A protein surface that mixes exposed hydrocarbon with charge asks two things of a binder: to cover the nonpolar side chains closely, and to leave the charged ones with either water or a polar partner. The site studied here, on a DUF7344 domain-containing protein from Halomicrobium, was of this kind. Its helices presented tryptophan, phenylalanine, leucine and valine side chains, bordered by arginines and acidic residues. Every structure and binding effect described below was predicted by computation, and none was measured.

The target sequence was: MSTTSLCLTADAWDDVFHALSAGLRRHVVLALNEASPEEWVQLPEAIAKRADVPGEESVRVQLHHIHLPVLAERDYVEWEADPLRVRRGPAFAEVGSAVECLVEETGGLPEQLVAGRTCAEPVERR

The starting design, a helical minibinder of 79 residues, was: SRAEELFLKIKKSYDGYVALERMAKEFLEIFKFLMEDKIKKNAKSEEEYKKMMEAFEKRFEELKKFAEEIVEEYKEKQQ

Structure prediction before any mutation:
Amino acid sequence: MSTTSLCLTADAWDDVFHALSAGLRRHVVLALNEASPEEWVQLPEAIAKRADVPGEESVRVQLHHIHLPVLAERDYVEWEADPLRVRRGPAFAEVGSAVECLVEETGGLPEQLVAGRTCAEPVERR
Amino acid sequence: SRAEELFLKIKKSYDGYVALERMAKEFLEIFKFLMEDKIKKNAKSEEEYKKMMEAFEKRFEELKKFAEEIVEEYKEKQQ
């Protein structure tokens, strides 16, 4: 559990932002953040509720041919086809921590919606 | 705001106007997507959804102006 991974180089941040530039990839990362670190999650089932998916077959094709390869190229995930499933890769902490920080920020929402964790805790003075 | 603080932390990793401007656009787009998704999932009624979206849109415009001002200040130093 290292939030120091948010002290990334610009190149690493660019890779994270590229990975998160598609809604399906954001949802895959969110699902893996909620799963245990070694757990395989089944797709598209793990993201179907959250992703507002119009058709599972179309999503399965996009995940298989586009999105999982993009995420795997940078070692954020490891994945297999038939059955389609994904787990955290060696570099997942970079993208997972970034999503967690962004999700926990609330932009002036009513009191009932202010929930979540602080993005990162400094280990030194601020 | 906390979003502004996060933006500033990320900004420290970037050098150069082009890279900073690109990062700012990506940050804003992803932040908006995630917050709108969170609002949609958490709103309990259409009225609450509209109220949350209105509040968020106002704060998002403030964040956008903040980020644009930071990028513009950097651009002026490059000239």

At the outset, the binder's first helix lay against target Trp13 and Leu102, while its second covered target Phe17, Leu20, Arg26, Leu102 and Val103. In the loop between them, binder Tyr14 hydrogen-bonded to target Asp14. Edits were made to the binder alone, and each design was compared with the parent sequence, meaning the best one up to that point.

The first design was Ile10Trp + Ile30Arg. Ile10 had packed against target Trp13, and Ile30 against target Phe17 and Leu20. This was a far poorer predicted binder, with no reliable placement on the target. Tryptophan may have been too bulky, and arginine would have brought a charge onto a nonpolar patch, but the two effects could not be separated.

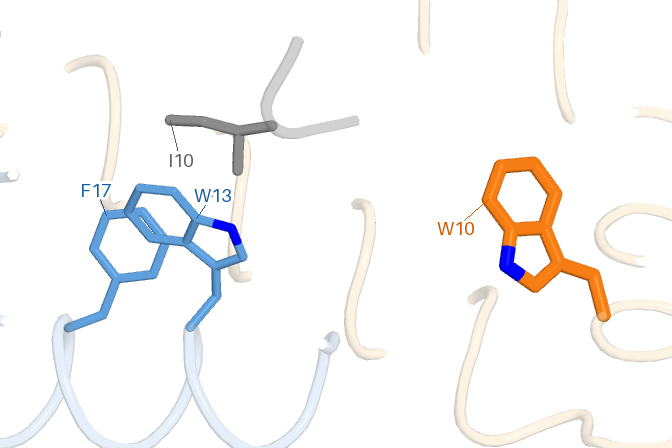
Ile10Trp, laid onto the parent's pose near target Trp13 and Phe17, with the old side chain in gray, the new one in orange and target residues in blue. Throughout, dashed lines are the polar contacts of just the one model drawn; the description keeps to bonds found in a majority of the models.

Leu6Ile + Lys51Gly changed a leucine resting on target Leu102 and a third-helix lysine with no steady target contact. Predicted binding was essentially unchanged, and the parent was retained. In a shifted pose, Ile6 packed on target Cys101, Gly51 remained out of contact, and binder Glu26 no longer sat near the like charge of target Asp14. One nonpolar contact appeared simply to have replaced another.

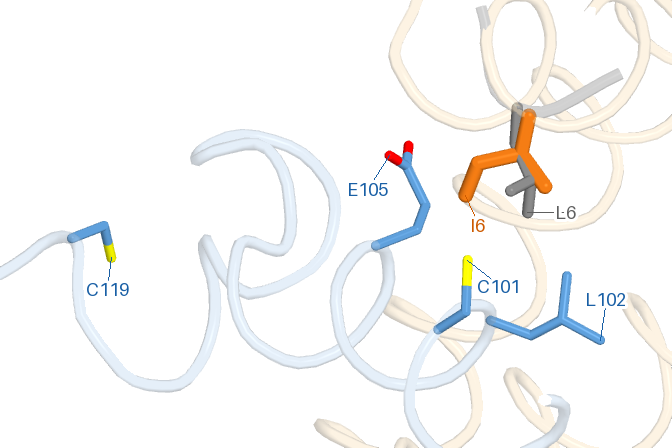
Leu6Ile with target Cys101, Leu102 and Glu105.

Arg59Lys altered another third-helix residue that had no regular partner on the target. The design was neither a better nor a poorer predicted binder. Lys59 kept the positive charge and only grazed target Gly107, probably too lightly to matter.

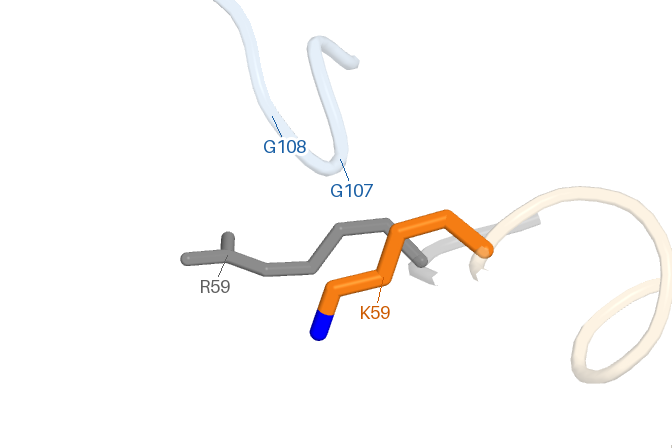
Arg59Lys with target Gly107 and Gly108.

In Asn42Ser, the edited residue lay at the end of the second helix, clear of the target. Predicted binding stayed about the same. Ser42 was equally uninvolved, as might be expected of a small polar replacement, and a new contact between binder Ala55 and target Leu113 brought no evident benefit.

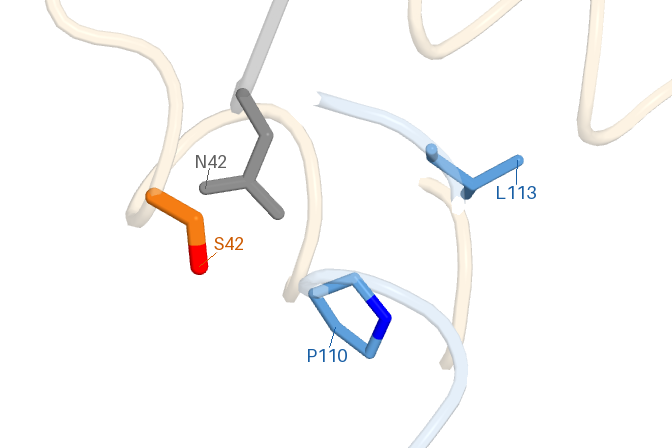
Asn42Ser with target Pro110 and Leu113.

Phe27Gln replaced an aromatic ring in the second helix that had packed on target Leu102. Predicted binding was much weaker, and no dependable pose emerged. Because the edit was made alone, the loss could be assigned to this position. A polar amide was presumably a poor cover for leucine, since burying it sacrifices hydrogen bonds to water, and the ring may also have supported the binder's own fold.

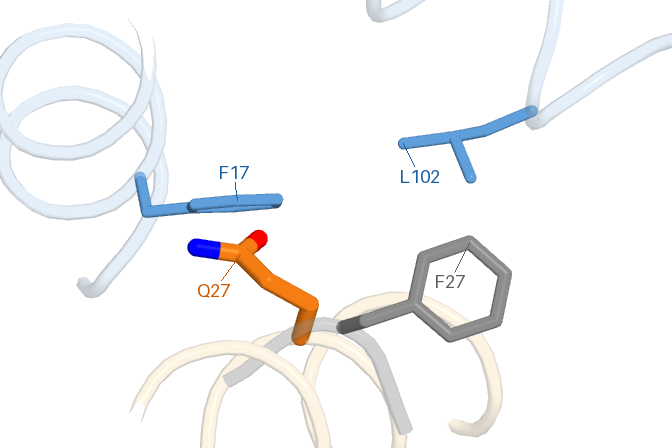
Phe27Gln, laid onto the parent's pose, with target Phe17 and Leu102.

Ile30Tyr + Ile39Gln combined an edit at the contact with target Phe17 and Leu20 with one at a second-helix residue that made no lasting contact. The result was a poorer predicted binder whose position on the target was uncertain. Both replacements for Ile30 had been larger and more polar than isoleucine, suggesting a preference for a compact nonpolar side chain. Neither was tested alone, however, and losing Ile39 could have contributed here.

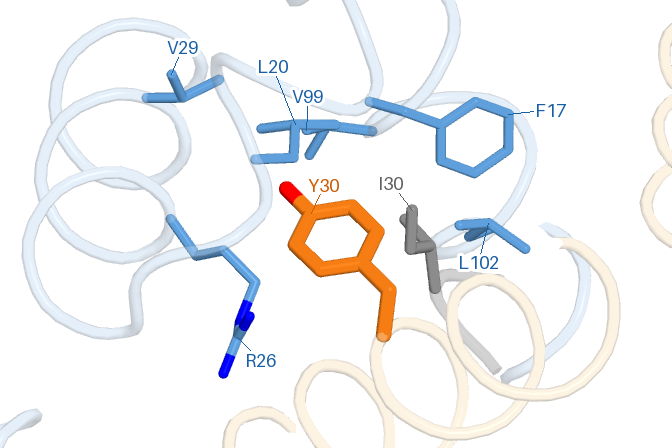
Ile30Tyr with target Phe17, Leu20, Val99 and Leu102.

Arg2Tyr removed a first-helix arginine that had packed against target Glu105 and formed a salt bridge with it. This made little difference to predicted binding, so the parent stood. The pose shifted, with Tyr2 packing on target Glu104 and hydrogen-bonding to the backbone of target Cys101. These contacts may have compensated for the salt bridge, which near solvent may have been worth little anyway.

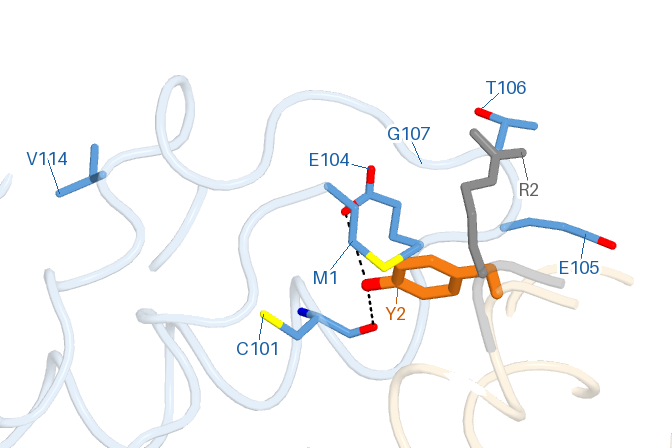
Arg2Tyr with target Cys101, Glu104 and Glu105.

Arg59Tyr put an aromatic ring in place of the third-helix arginine that lacked a steady contact. The design was a comparable predicted binder. Tyr59 found no partner either, although a change of pose brought binder Met35 onto target Leu109 and binder Ala55 onto target Leu113. Such peripheral packing seemed to add little.

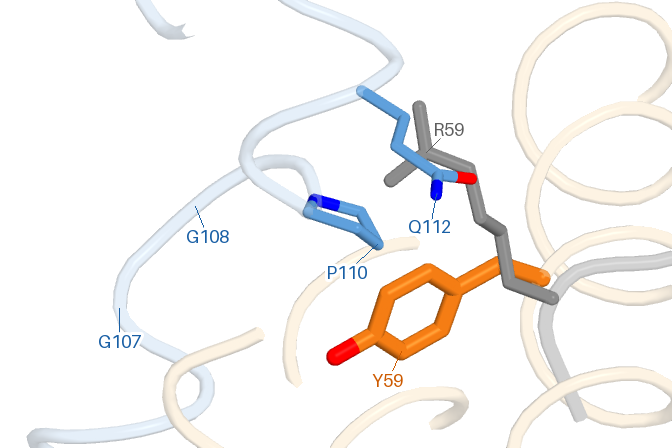
Arg59Tyr with target Gly107, Gly108, Pro110 and Gln112.

The same unengaged arginine was exchanged for a neutral amide in Arg59Gln. Predicted binding was no stronger and no weaker. Gln59 brushed target Pro110, while binder Glu29 gained a salt bridge to target Arg26 and binder Met35 packed on target Leu109. With lysine, tyrosine and glutamine all tolerated and none adopted, position 59 appeared to lie outside the working interface.

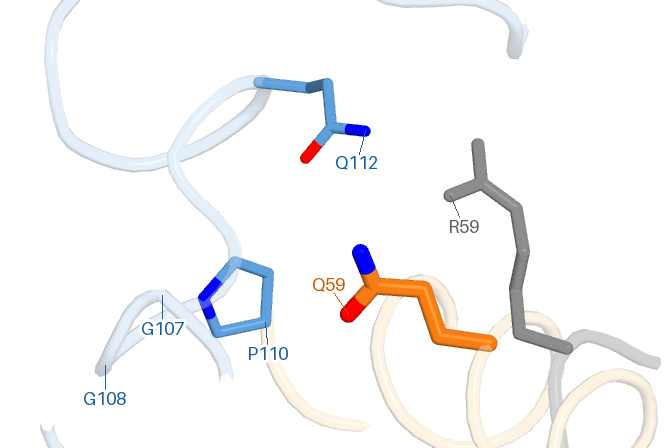
Arg59Gln with target Gly107, Gly108, Pro110 and Gln112.

Phe33Tyr added a hydroxyl to a second-helix ring that lay against target Arg26. Predicted binding remained level with that of the parent, which was kept. Tyr33 preserved the arginine contact and also packed on and hydrogen-bonded to target His27. Elsewhere, binder Ser13, Phe31 and Ala55 gained packing on target Ala10, Leu102 and Pro110, respectively. The new hydrogen bond may only have repaid the cost of taking the hydroxyl out of water.

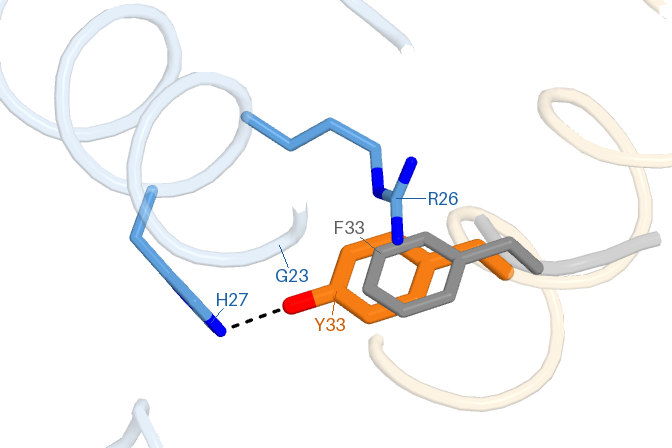
Phe33Tyr with target Gly23, Arg26 and His27.

In Lys38Thr + Met52Phe, the second-helix lysine had hydrogen-bonded to the backbone of target Val103, and the third-helix methionine had lightly touched target Leu109. The pair gave a similar predicted binder and was not carried forward. Thr38 packed on target Thr106, and Phe52 on target Leu113 and Val114. Added packing may have offset the lost hydrogen bond, or neither may have mattered much.

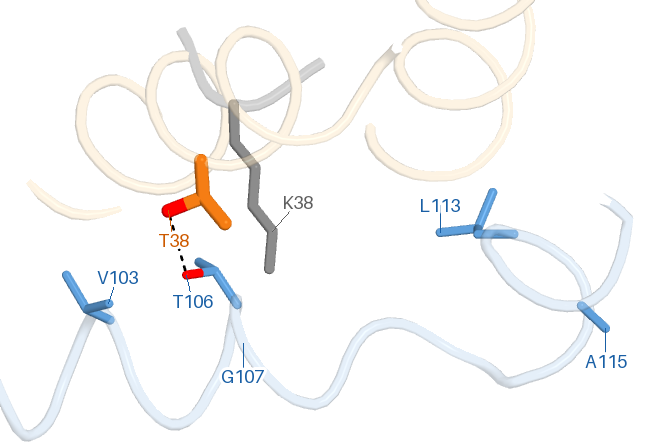
Lys38Thr with target Val103, Thr106 and Gly107.

Lys41Met changed a lysine, late in the second helix, that only just reached target Arg50. Predicted binding was stronger, and this design became the parent sequence. Met41 packed against that arginine. The likely explanation was that the edit removed a positive charge from beside another, while supplying a nonpolar chain able to lie along the arginine's methylene groups.

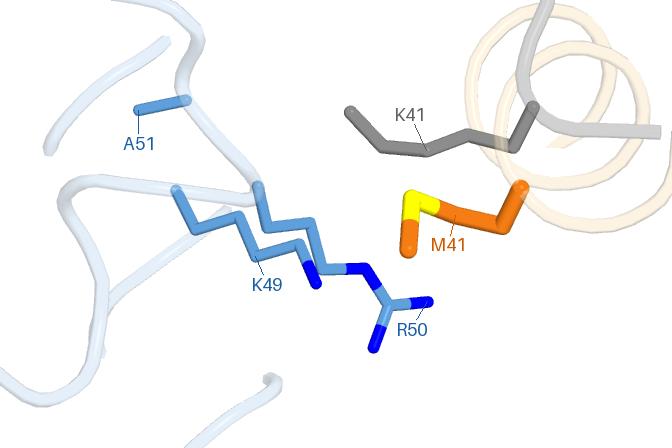
Lys41Met with target Lys49, Arg50 and Ala51.

Phe33Met + Ser45Ala followed. In the new parent, Phe33 packed on target Arg26 and His27, whereas Ser45 sat in a loop without steady target contact. The design was a much poorer predicted binder and could not be placed with confidence. Since tyrosine had been tolerated at position 33, a flat ring against the arginine and histidine may have been what methionine failed to supply. An effect of Ala45 on the loop could not be excluded.

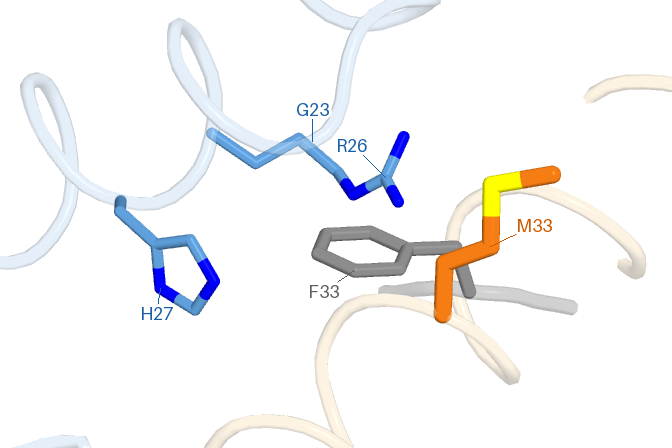
Phe33Met with target Gly23, Arg26 and His27.

Leu6Phe enlarged the first-helix side chain that rested on target Leu102. Predicted binding hardly moved, and the leucine was retained. Phe6 reached target Trp13 and Cys101 as well as Leu102, while binder Lys38 gained packing on target Val103 and Val114, and binder Met52 on target Leu113. The broader contact did not explain the flat result, but position 6 seemed to accept nonpolar side chains of several shapes.

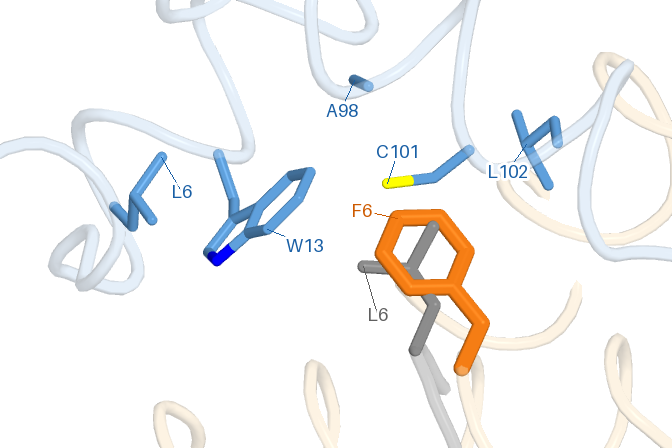
Leu6Phe with target Trp13, Ala98, Cys101 and Leu102.

Glu48Asp shortened an acidic third-helix residue that had no consistent target contact. The design was about as good a predicted binder as its parent, which remained in place. Asp48 carried the same charge and merely skimmed target Gln112, presumably leaving the interface much as it was.

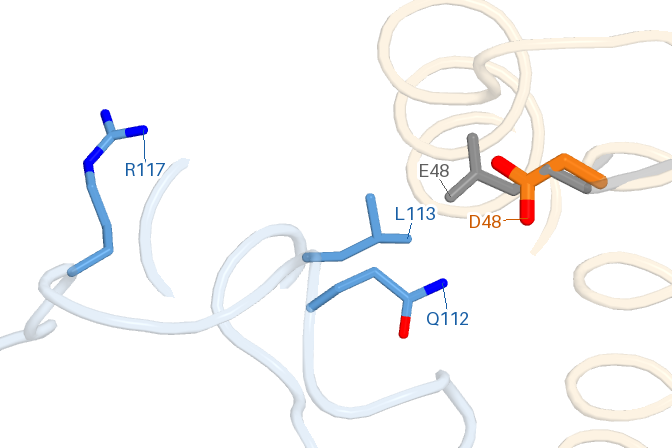
Glu48Asp with target Gln112, Leu113 and Arg117.

Ala3Gln + Lys9Leu edited the first helix, where Ala3 had been in marginal contact with target Glu105 and Lys9 had lacked a steady partner. This was a better predicted binder, and both edits entered the parent sequence. The pose shifted, Gln3 hydrogen-bonded to the backbone of target Leu102 and Glu104, and Leu9 packed on target Leu113. Binder Arg2 also gained packing on target Glu104, as did binder Glu5 and Leu6 on target Leu109. An amide long enough to reach exposed backbone and an added nonpolar surface were both plausible contributors, but neither was isolated.

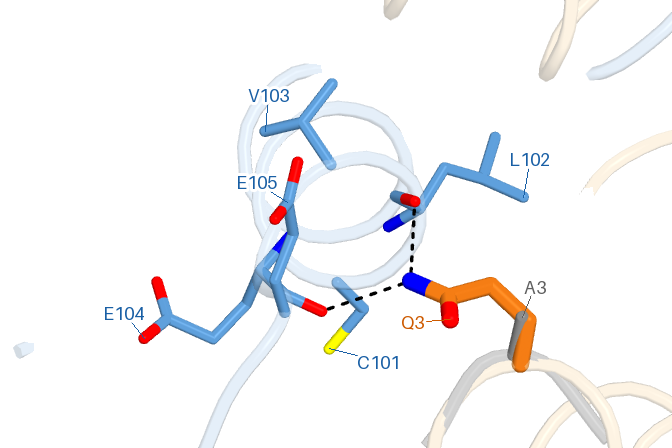
Ala3Gln, with the old binder laid onto the new pose, beside target Cys101, Leu102, Glu104 and Glu105.

Met41Ile revisited the residue packed against target Arg50. Predicted binding became stronger, and the isoleucine was carried forward. Ile41 kept the same partner, but binder Asp37 moved its salt bridge from target Arg50 to target Arg26. Binder Gln3 gained a hydrogen bond to the backbone of target Cys101, binder Arg2 packed on target Gly107, and binder Ile30 lost its contact with target Phe17. Like methionine, isoleucine offered an uncharged surface, and its lower flexibility may have helped, though the contacts alone did not settle the cause.

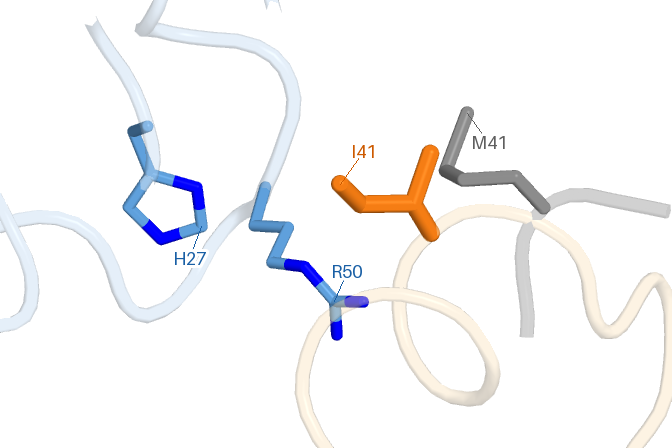
Met41Ile with target His27 and Arg50.

In Arg2Lys + Leu34Met, the arginine had packed on target Cys101, Glu104, Gly107 and Gly108, hydrogen-bonding to the backbone of the glycines. Leu34, in the second helix, had packed on target Arg26, Val99 and Leu102. The design proved a better predicted binder and replaced the parent. Lys2 retained only the packing on target Glu104, whereas Met34 kept the leucine's partners and added target Leu30 and Val103. As the pose shifted, binder Leu6 and Leu9 packed on target Trp13, and binder Ser13 hydrogen-bonded to it. Flexible methionine may have filled the nonpolar surface better, or lysine may have freed the first helix to settle; their shares remained unknown.

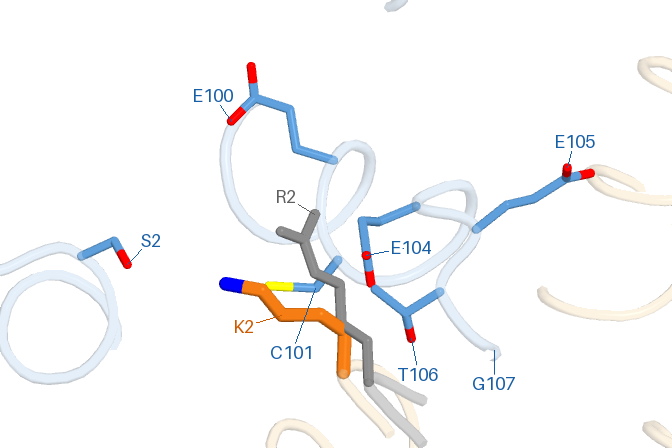
Arg2Lys with target Cys101, Glu104, Glu105 and Gly107.

This was the best design overall, a far better predicted binder than the starting one, with a confidently modelled interface. It carried Arg2Lys + Ala3Gln + Lys9Leu + Leu34Met + Lys41Ile.

Its sequence was: SKQEELFLLIKKSYDGYVALERMAKEFLEIFKFMMEDKIKINAKSEEEYKKMMEAFEKRFEELKKFAEEIVEEYKEKQQ

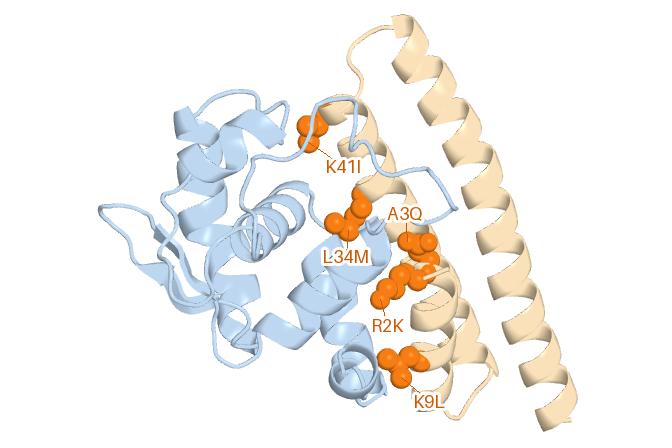
The final complex, with the target in pale blue, the binder in pale orange and the side chains that differ from the start as orange spheres.

Taken together, the predictions favored a continuous nonpolar face. In the best design, binder Leu6, Leu9, Ile10 and Met23 gathered around target Trp13, binder Phe27 and Ile30 covered target Phe17, and binder Phe27, Phe31 and Met34 met target Leu102. The evidence was clearest for keeping a large hydrophobic residue at position 27. Paired edits further suggested compact aliphatic residues at positions 10 and 30, an aromatic ring at 33 against target Arg26, and methionine at 34. Beside target Arg50, single edits favored an uncharged, nonpolar residue at position 41, with isoleucine ahead of methionine.

Around this face, the favored design used polar side chains to meet backbone and charged groups. Binder Gln3 bonded to the backbone of target Cys101, Leu102 and Glu104, and binder Lys38 to that of target Val103. Binder Ser13, Tyr14 and Arg22, none of them varied, engaged target Leu8, Trp13 and Asp14. Positions 2 and 6 allowed some latitude, and the edits tried at 42, 48, 51, 52 and 59 offered no predicted gain. The predictions argued against polar or oversized residues in the central face, against a positive charge next to target Arg50, and against treating extra peripheral contacts as evidence of stronger binding.